# Editing a minibinder against ribosomal protein bL17

The binder covers a mostly helical surface of large ribosomal subunit protein bL17 from Buchnera aphidicola subsp. Baizongia pistaciae, where a largely nonpolar patch lies alongside a cluster of basic side chains and a loop bearing a phenylalanine. All structures and outcomes here are computed, with none measured in the lab.

Target sequence: MRHRKIGRRFNKSATHVKAMLKNMVCSLFRYEMIKTTVSKAKELRRVAEPLITCAKIDSVANRRLVFSRIRDNKIVFKLFRDLGPHFLGQFGGYTRILRCGFRSGDQAPMAYIQLINRVKNKKELVYKK

Starting binder, 66 residues: GEEEEEEELTDEVLEMLIEFYKNNPGMSAEEFIEQVRKMYENAEEEDKEFYKKLYEKVLKYIKENQ

Modelled complex:
């Protein structure tokens, strides 16, 4: 690897996914639908979908990889036992963002983000920001 | 500022996918590239630019290391 644009920046060894994104990713995987701003839903999707892709192959190394990013054992277990296998025949597109108006105080555009093909009867009411 | 934060997120996702590839020696480079390409293809329009950058970085990584 001779060029510095790729791979050479691994000196950021700790997961630098912001603590808020880590909590939101865990909430998304736990509740499978959450409400947040459109901006945060986009960031959340960009982290959540690669994690699901990694969870398709269950190994100690991959569990360790996913744990290094989201640090919640219950969510890691759900990813490898349920979500990864659920999306096994699919590559990306595991989530959907549904815009739902504006928050009155700061007028931030709001959206639901949900895992697709997992429609649950009991959704909503679990959200932050 | 903003561009640096987006580049950081892209690099962190790239690092995760590369480690995933390395953790799975039975996966050929072509299979890994195809998975990432499909993630880009299946991305919503508003995320296409992010996944395009990610896919291009994966291609560059594989080309330079394979």
């Amino acid at each position: 690897m001779r060029h510095r644009k790729i791979g050479r920046r691994f000196n950021k060894s700790a997961t630098h996914v912001k603590a808020m994104l880590k909590n939101m990713v865990c909430s998304l995987f736990r509740y499978e639908m959450i409400k947040t701003t459109v901006s945060k839903a986009k960031e959340l999707r960009r982290v959540a979908e690669p994690l699901i892709t990694c969870a398709k192959i269950d190994s100690v190394a991959n569990r360790r990889l996913v744990f290094s990013r989201i640090r919640d054992n219950k969510i890691v277990f759900k990813l490898f036992r349920d979500l990864g296998p659920h999306f096994l025949g699919q590559f990306g597109g595991y989530t959907r963002i549904l815009r739902c108006g504006f928050r009155s105080g700061d007028q931030a555009p709001m959206a639901y983000i949900q895992l697709i093909n997992r429609v649950k009867n009991k959704k909503e009411l679990v959200y932050k920001k | 500022g903003e561009e640096e934060e987006e580049e950081e997120l892209t690099d962190e996702v790239l690092e995760m996918l590369i480690e995933f590839y390395k953790n799975n020696p039975g996966m050929s480079a072509e299979e890994f590239i195809e998975q990432v390409r499909k993630m880009y293809e299946n991305a919503e329009e508003e995320d296409k630019e992010f996944y395009k950058k990610l896919y291009e970085k994966v291609l560059k990584y594989i080309k330079e290391n394979q």

Binder helix 1 lays V13, M16 and F20 across the patch, which includes target P50, L51, C54, I57 and L65. Helix 2 meets the loop at target F91, while E46 and D47 of helix 3 face target K42, R45 and R46. Each mutant is made from, and compared with, the parent sequence, meaning the best design so far.

## 1. E12M, F20L, K38R, M39R

With E12M, F20L, K38R and M39R together, predicted affinity falls sharply. On helix 1, M12 rests against target V17 but loses the glutamate's hydrogen bond to that residue's backbone. L20 touches target T53 and C54, without the phenylalanine's reach to I57 and N62. On helix 2, R38 stays on target F91, whereas R39 leaves target P50 and only grazes E49.

Binder N23 and N42 also lose their hydrogen bonds to the target backbone. Poorer nonpolar coverage is a plausible cause, though no single edit can be blamed. The starting design remains the parent sequence.

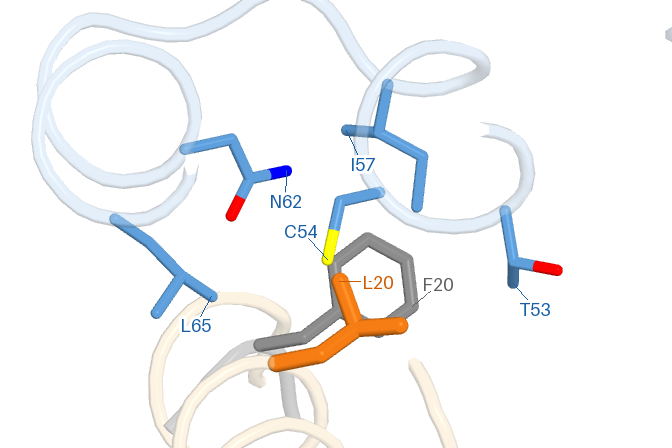
F20L beside target T53, C54, I57, N62 and L65, with the old side chain gray, the new one orange and target residues blue. The close-ups each come from a single predicted structure, whose polar contacts are dashed; some don't hold up in repeat predictions, and the text doesn't count them.

## 2. K38D, M39I, E44D, E46F

The mutant carrying K38D, M39I, E44D and E46F ranks far worse and is dropped. D38 still contacts target F91, and D44, in the loop before helix 3, gains a salt bridge to target R45. However, I39 shifts from target P50 to G92, and F46 gives up the glutamate's salt bridge to target R45.

The new ring lies against target K42 and R99, and its backbone hydrogen bonds to target R46, but these gains apparently cannot offset the losses.

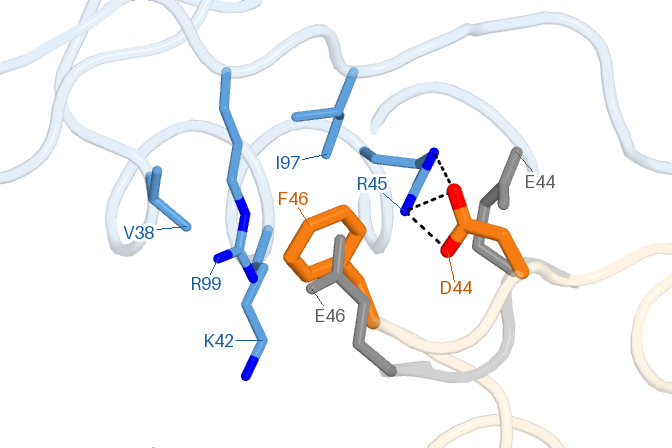
E46F and E44D with target V38, K42, R45, I97 and R99.

## 3. K38R, F50H

K38R with F50H leaves predicted affinity about level, so the parent sequence stays. R38 meets target F91 as the lysine does, and H50 on helix 3 takes over the phenylalanine's contact with target R46. Keeping a long chain at one site and a flat ring at the other may be enough. Binder E6 loses its salt bridge to target R46 without an evident net cost.

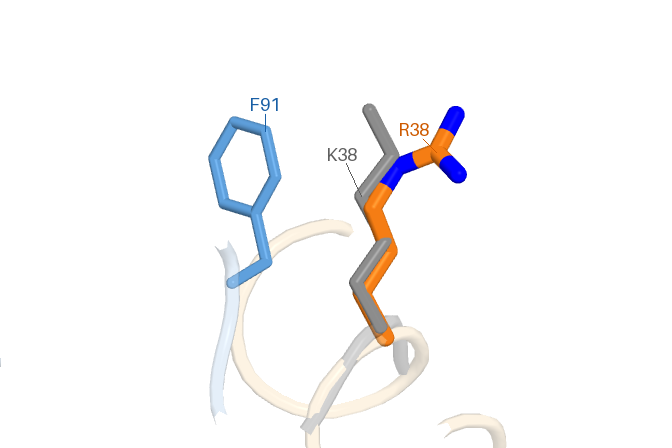
K38R next to target F91.

## 4. M16D, E44Q, D47Q, E64N

Combining M16D, E44Q, D47Q and E64N is predicted to impair binding severely. The binder can no longer be placed reliably, so its new contacts cannot be interpreted.

In the parent sequence, which is retained, M16 nestles among target P50, L51, C54, L65 and R69, and D47 pairs with target R45 and R46. Binder E44 leans on target R45, while E64 has no lasting contact. Putting a charge in the nonpolar patch and removing one from the basic cluster are both credible explanations.

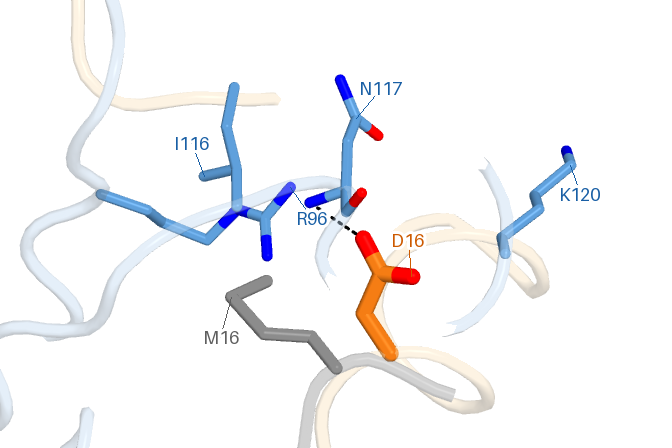
M16D, with the old binder laid onto the new pose and target R96, I116, N117 and K120 drawn.

## 5. N65L

N65L ranks about the same as the parent sequence and is not kept. At this position near the end of helix 3, neither asparagine nor leucine engages the target consistently. The hydrogen bond from binder E12 to the backbone of target V17 disappears, which suggests that it contributes little.

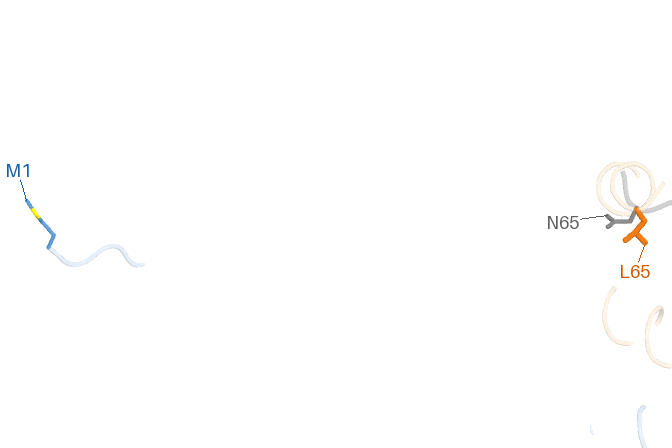
N65L shown with target M1.

## 6. L9W

L9W is predicted to destabilize the complex. The helix 1 leucine lies against target R46, whereas tryptophan contacts target L21 and V47 instead. The bulky ring may fit less well, or the arginine contact may be worth more than its replacements. Binder E12 again loses its hydrogen bond, but mutant 5 tolerates that loss. L9 stays.

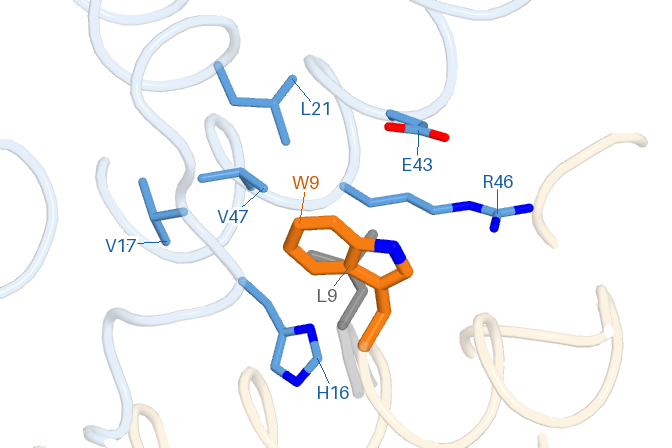
L9W among target H16, V17, L21, E43, R46 and V47.

## 7. Y61W

Predicted affinity is essentially unchanged by Y61W. Neither aromatic side chain at this helix 3 position holds a steady contact with the target, so the larger ring seems to have little to offer. The edit is not carried forward.

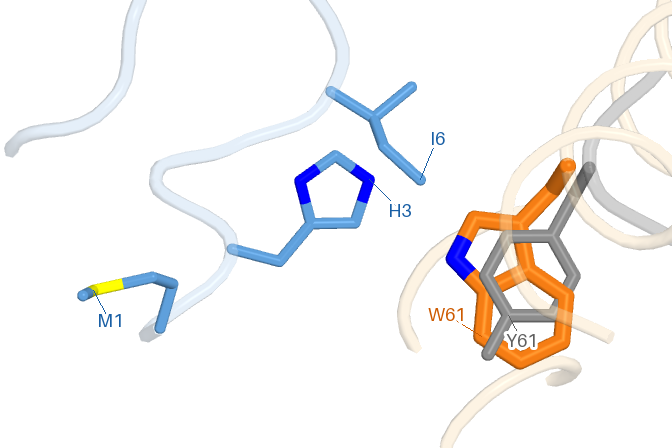
Y61W shown with target M1, H3 and I6.

## 8. L9E, L14E

The pair L9E and L14E ranks lower, leaving the parent sequence in place. Binder E9 forms a salt bridge with target R46 but also sits near target E43, where repulsion may cancel the benefit. Position 14 has no stable target contact before or after, so any cost there might come from weakening the binder's own fold.

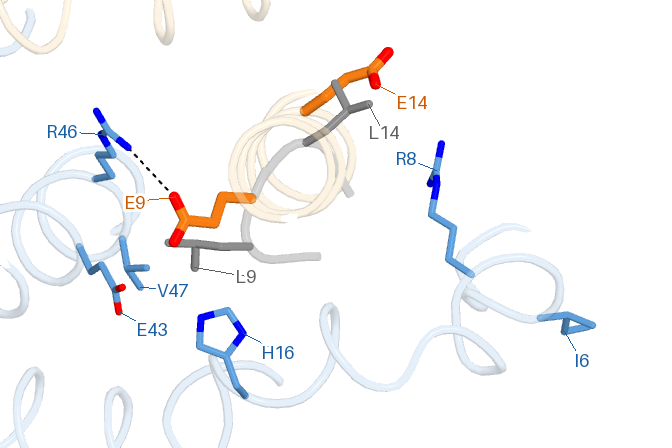
L9E and L14E with target residues including H16, E43, R46 and V47.

## 9. L17R

L17R alone makes predicted affinity fall steeply, and it is discarded. The helix 1 leucine only brushes target P50, and the arginine makes similarly faint contact with target P50, T53 and C54. Binder E12 loses its hydrogen bond too.

These contacts do not explain so large a drop. One possibility is that leucine supports the packing of the binder's helices beside the nonpolar patch, where a charge would be hard to accommodate.

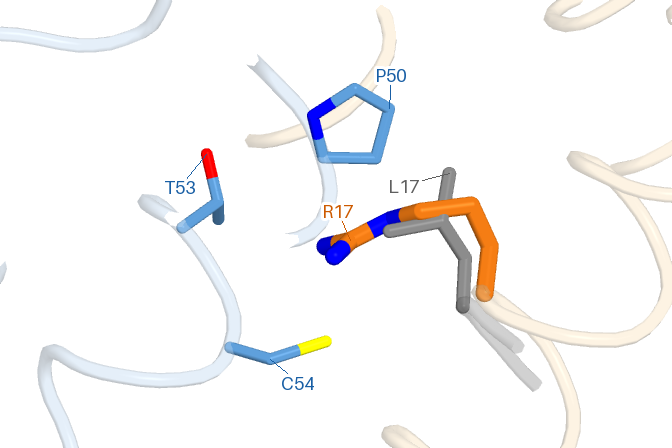
L17R near target P50, T53 and C54.

## 10. M16L

M16L is predicted to improve binding, and this mutant becomes the parent sequence. Leucine touches the same target residues as methionine: P50, L51, C54, L65 and R69. With the partners unchanged, the reason has to be inferred. Leucine is branched and less flexible, so it may fill the site more snugly or give up less freedom on binding.

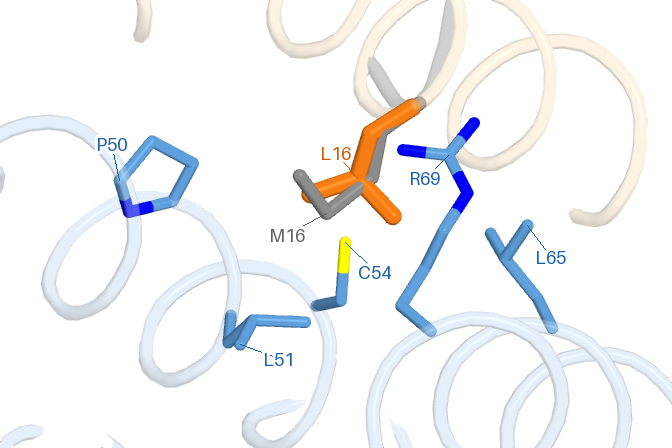
M16L among target P50, L51, C54, L65 and R69.

## 11. Q35L, Y55L

With Q35L and Y55L, predicted affinity rises, and both edits join the parent sequence. On helix 2, L35 keeps the glutamine's contact with target F91 and adds target T53, plausibly widening the nonpolar interface. Position 55 on helix 3 makes no persistent target contact in either form, but it could act through the fold, so the credit cannot be assigned.

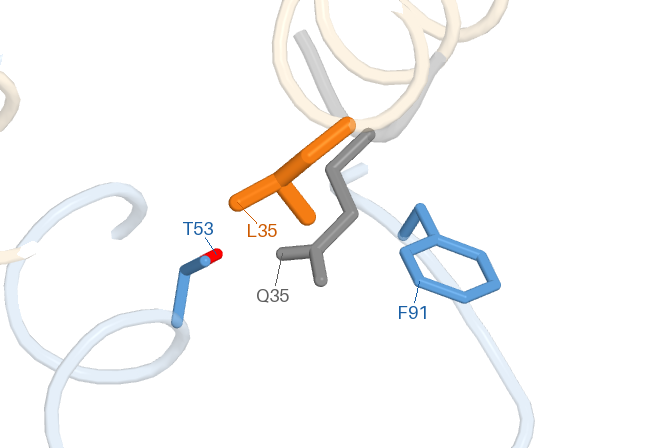
Q35L with target T53 and F91.

## 12. L17M, F20L, Y21L, K38R

L17M, F20L, Y21L and K38R are together predicted to destabilize the complex greatly, and none is kept. M17 skims target P50 and T53, position 21 still has no regular target partner, and R38 remains on target F91.

The clearest change is at binder position 20, where leucine holds target C54 but loses I57 and N62. Both mutants containing F20L fare badly, which suggests that the ring's reach matters, although neither isolates it.

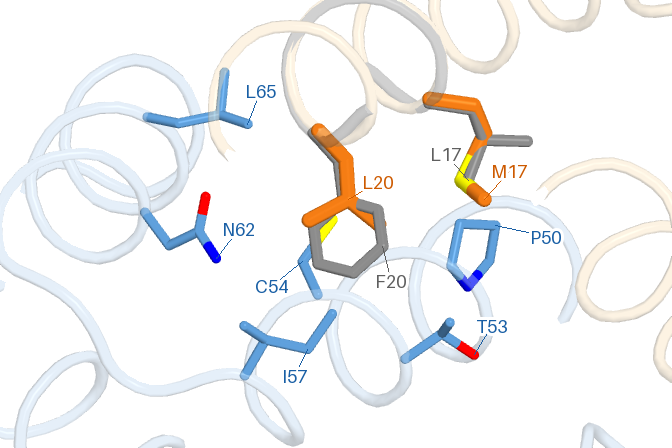
F20L and L17M with target P50, T53, C54, I57, N62 and L65.

## 13. E44Q

E44Q makes no appreciable difference to the ranking, and the parent sequence is unchanged. Glutamine lies against target R45 just as glutamate does. This loop glutamate has no salt bridge to lose, which may be why its charge is dispensable.

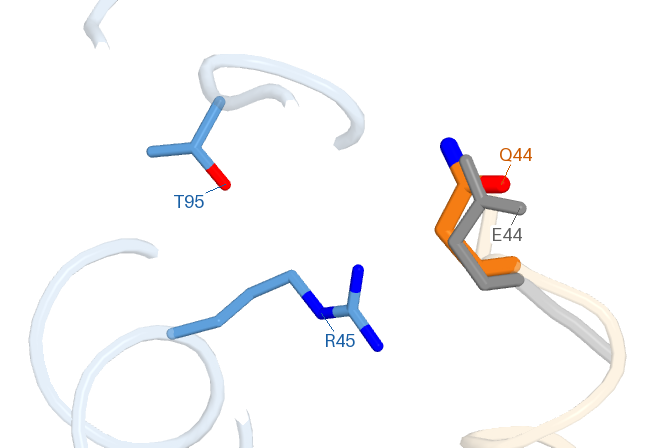
E44Q beside target R45 and T95.

## 14. N23T, N42L

The N23T and N42L mutant ranks worse and is set aside. At the end of helix 1, T23 preserves the contact with target A61 and the hydrogen bond to target N62, but loses the bond to the A61 backbone. On helix 2, L42 swaps a hydrogen bond to the backbone of target F91 for simple packing. Each edit removes an amide that bonds to the target's main chain, and either loss could account for the result.

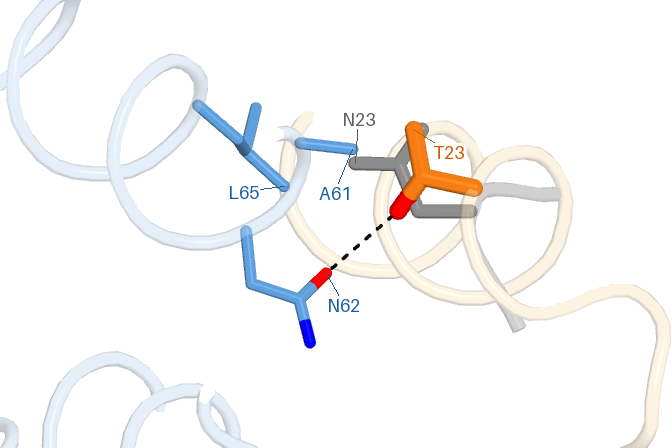
N23T with target A61, N62 and L65.

## 15. E6R, E19R, E46N, D47T

E6R, E19R, E46N and D47T give a mutant that ranks far lower. On helix 1, R6 replaces a salt bridge to target R46 with a like-charge encounter, and R19, still on target L65, brings positive charge near target R69. On helix 3, N46 hydrogen bonds to target R45 and T47 touches it, but the salt bridges from these positions to target K42, R45 and R46 are gone. Binder L35 also loses target F91.

Every edit makes the binder less negative against a basic surface, so electrostatics is the likely explanation. The parent sequence stands.

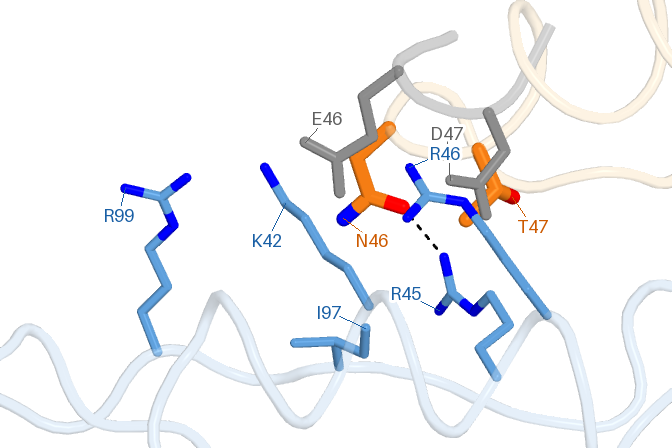
E46N and D47T with target K42, R45, R46, I97 and R99.

## 16. G1S, V13T, E44Q, E46D

G1S, V13T, E44Q and E46D are jointly predicted to stabilize the complex, and all are carried forward. The binder's first residue still has no steady contact, T13 keeps the valine's place on target P50, and Q44 stays against target R45. D46 retains the salt bridges to target K42 and R45 and adds a hydrogen bond through its backbone to target R46. Binder M39 also gains target T53.

The shorter acid may draw helix 3 closer to the basic cluster. That remains a guess, since only E44Q is tested alone, with little effect.

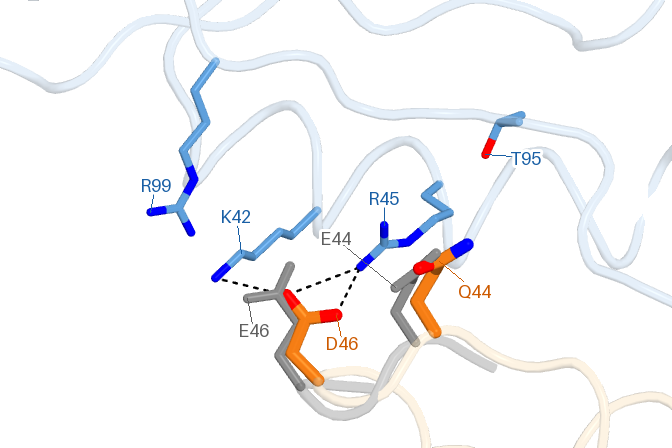
E46D and E44Q with target K42, R45, T95 and R99.

## The final design

Mutant 16 is the best design overall. It carries G1S, V13T, M16L, Q35L, E44Q, E46D and Y55L, ranks far higher than the start, and has a confidently predicted interface.

Final sequence: SEEEEEEELTDETLELLIEFYKNNPGMSAEEFIELVRKMYENAQEDDKEFYKKLLEKVLKYIKENQ

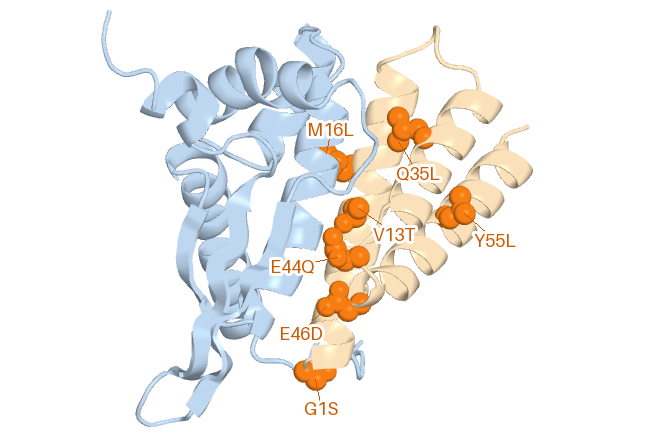
The whole final complex, with the target pale blue, the binder pale orange and side chains that differ from the start as orange spheres.

## What this target wants from a binder

Over the patch around target P50, C54 and L65, the predictions favor well-fitted nonpolar side chains. Leucine at binder position 16 is the one gain traced to a single edit. Combined edits also point to phenylalanine at 20, leucine at 35 and methionine at 39.

Opposite target K42, R45 and R46, they favor acids at binder positions 46 and 47, both aspartate in the best design, while position 44 can be neutral. Asparagines at binder 23 and 42 appear useful for bonding to the backbone of target A61 and F91.

The predictions argue for keeping leucine at binder positions 9 and 17, avoiding tryptophan at the former and especially arginine at the latter. With less certainty about the individual edits, they also disfavor charges at binder 9, 16 or 39, and arginines facing target R46 and R69.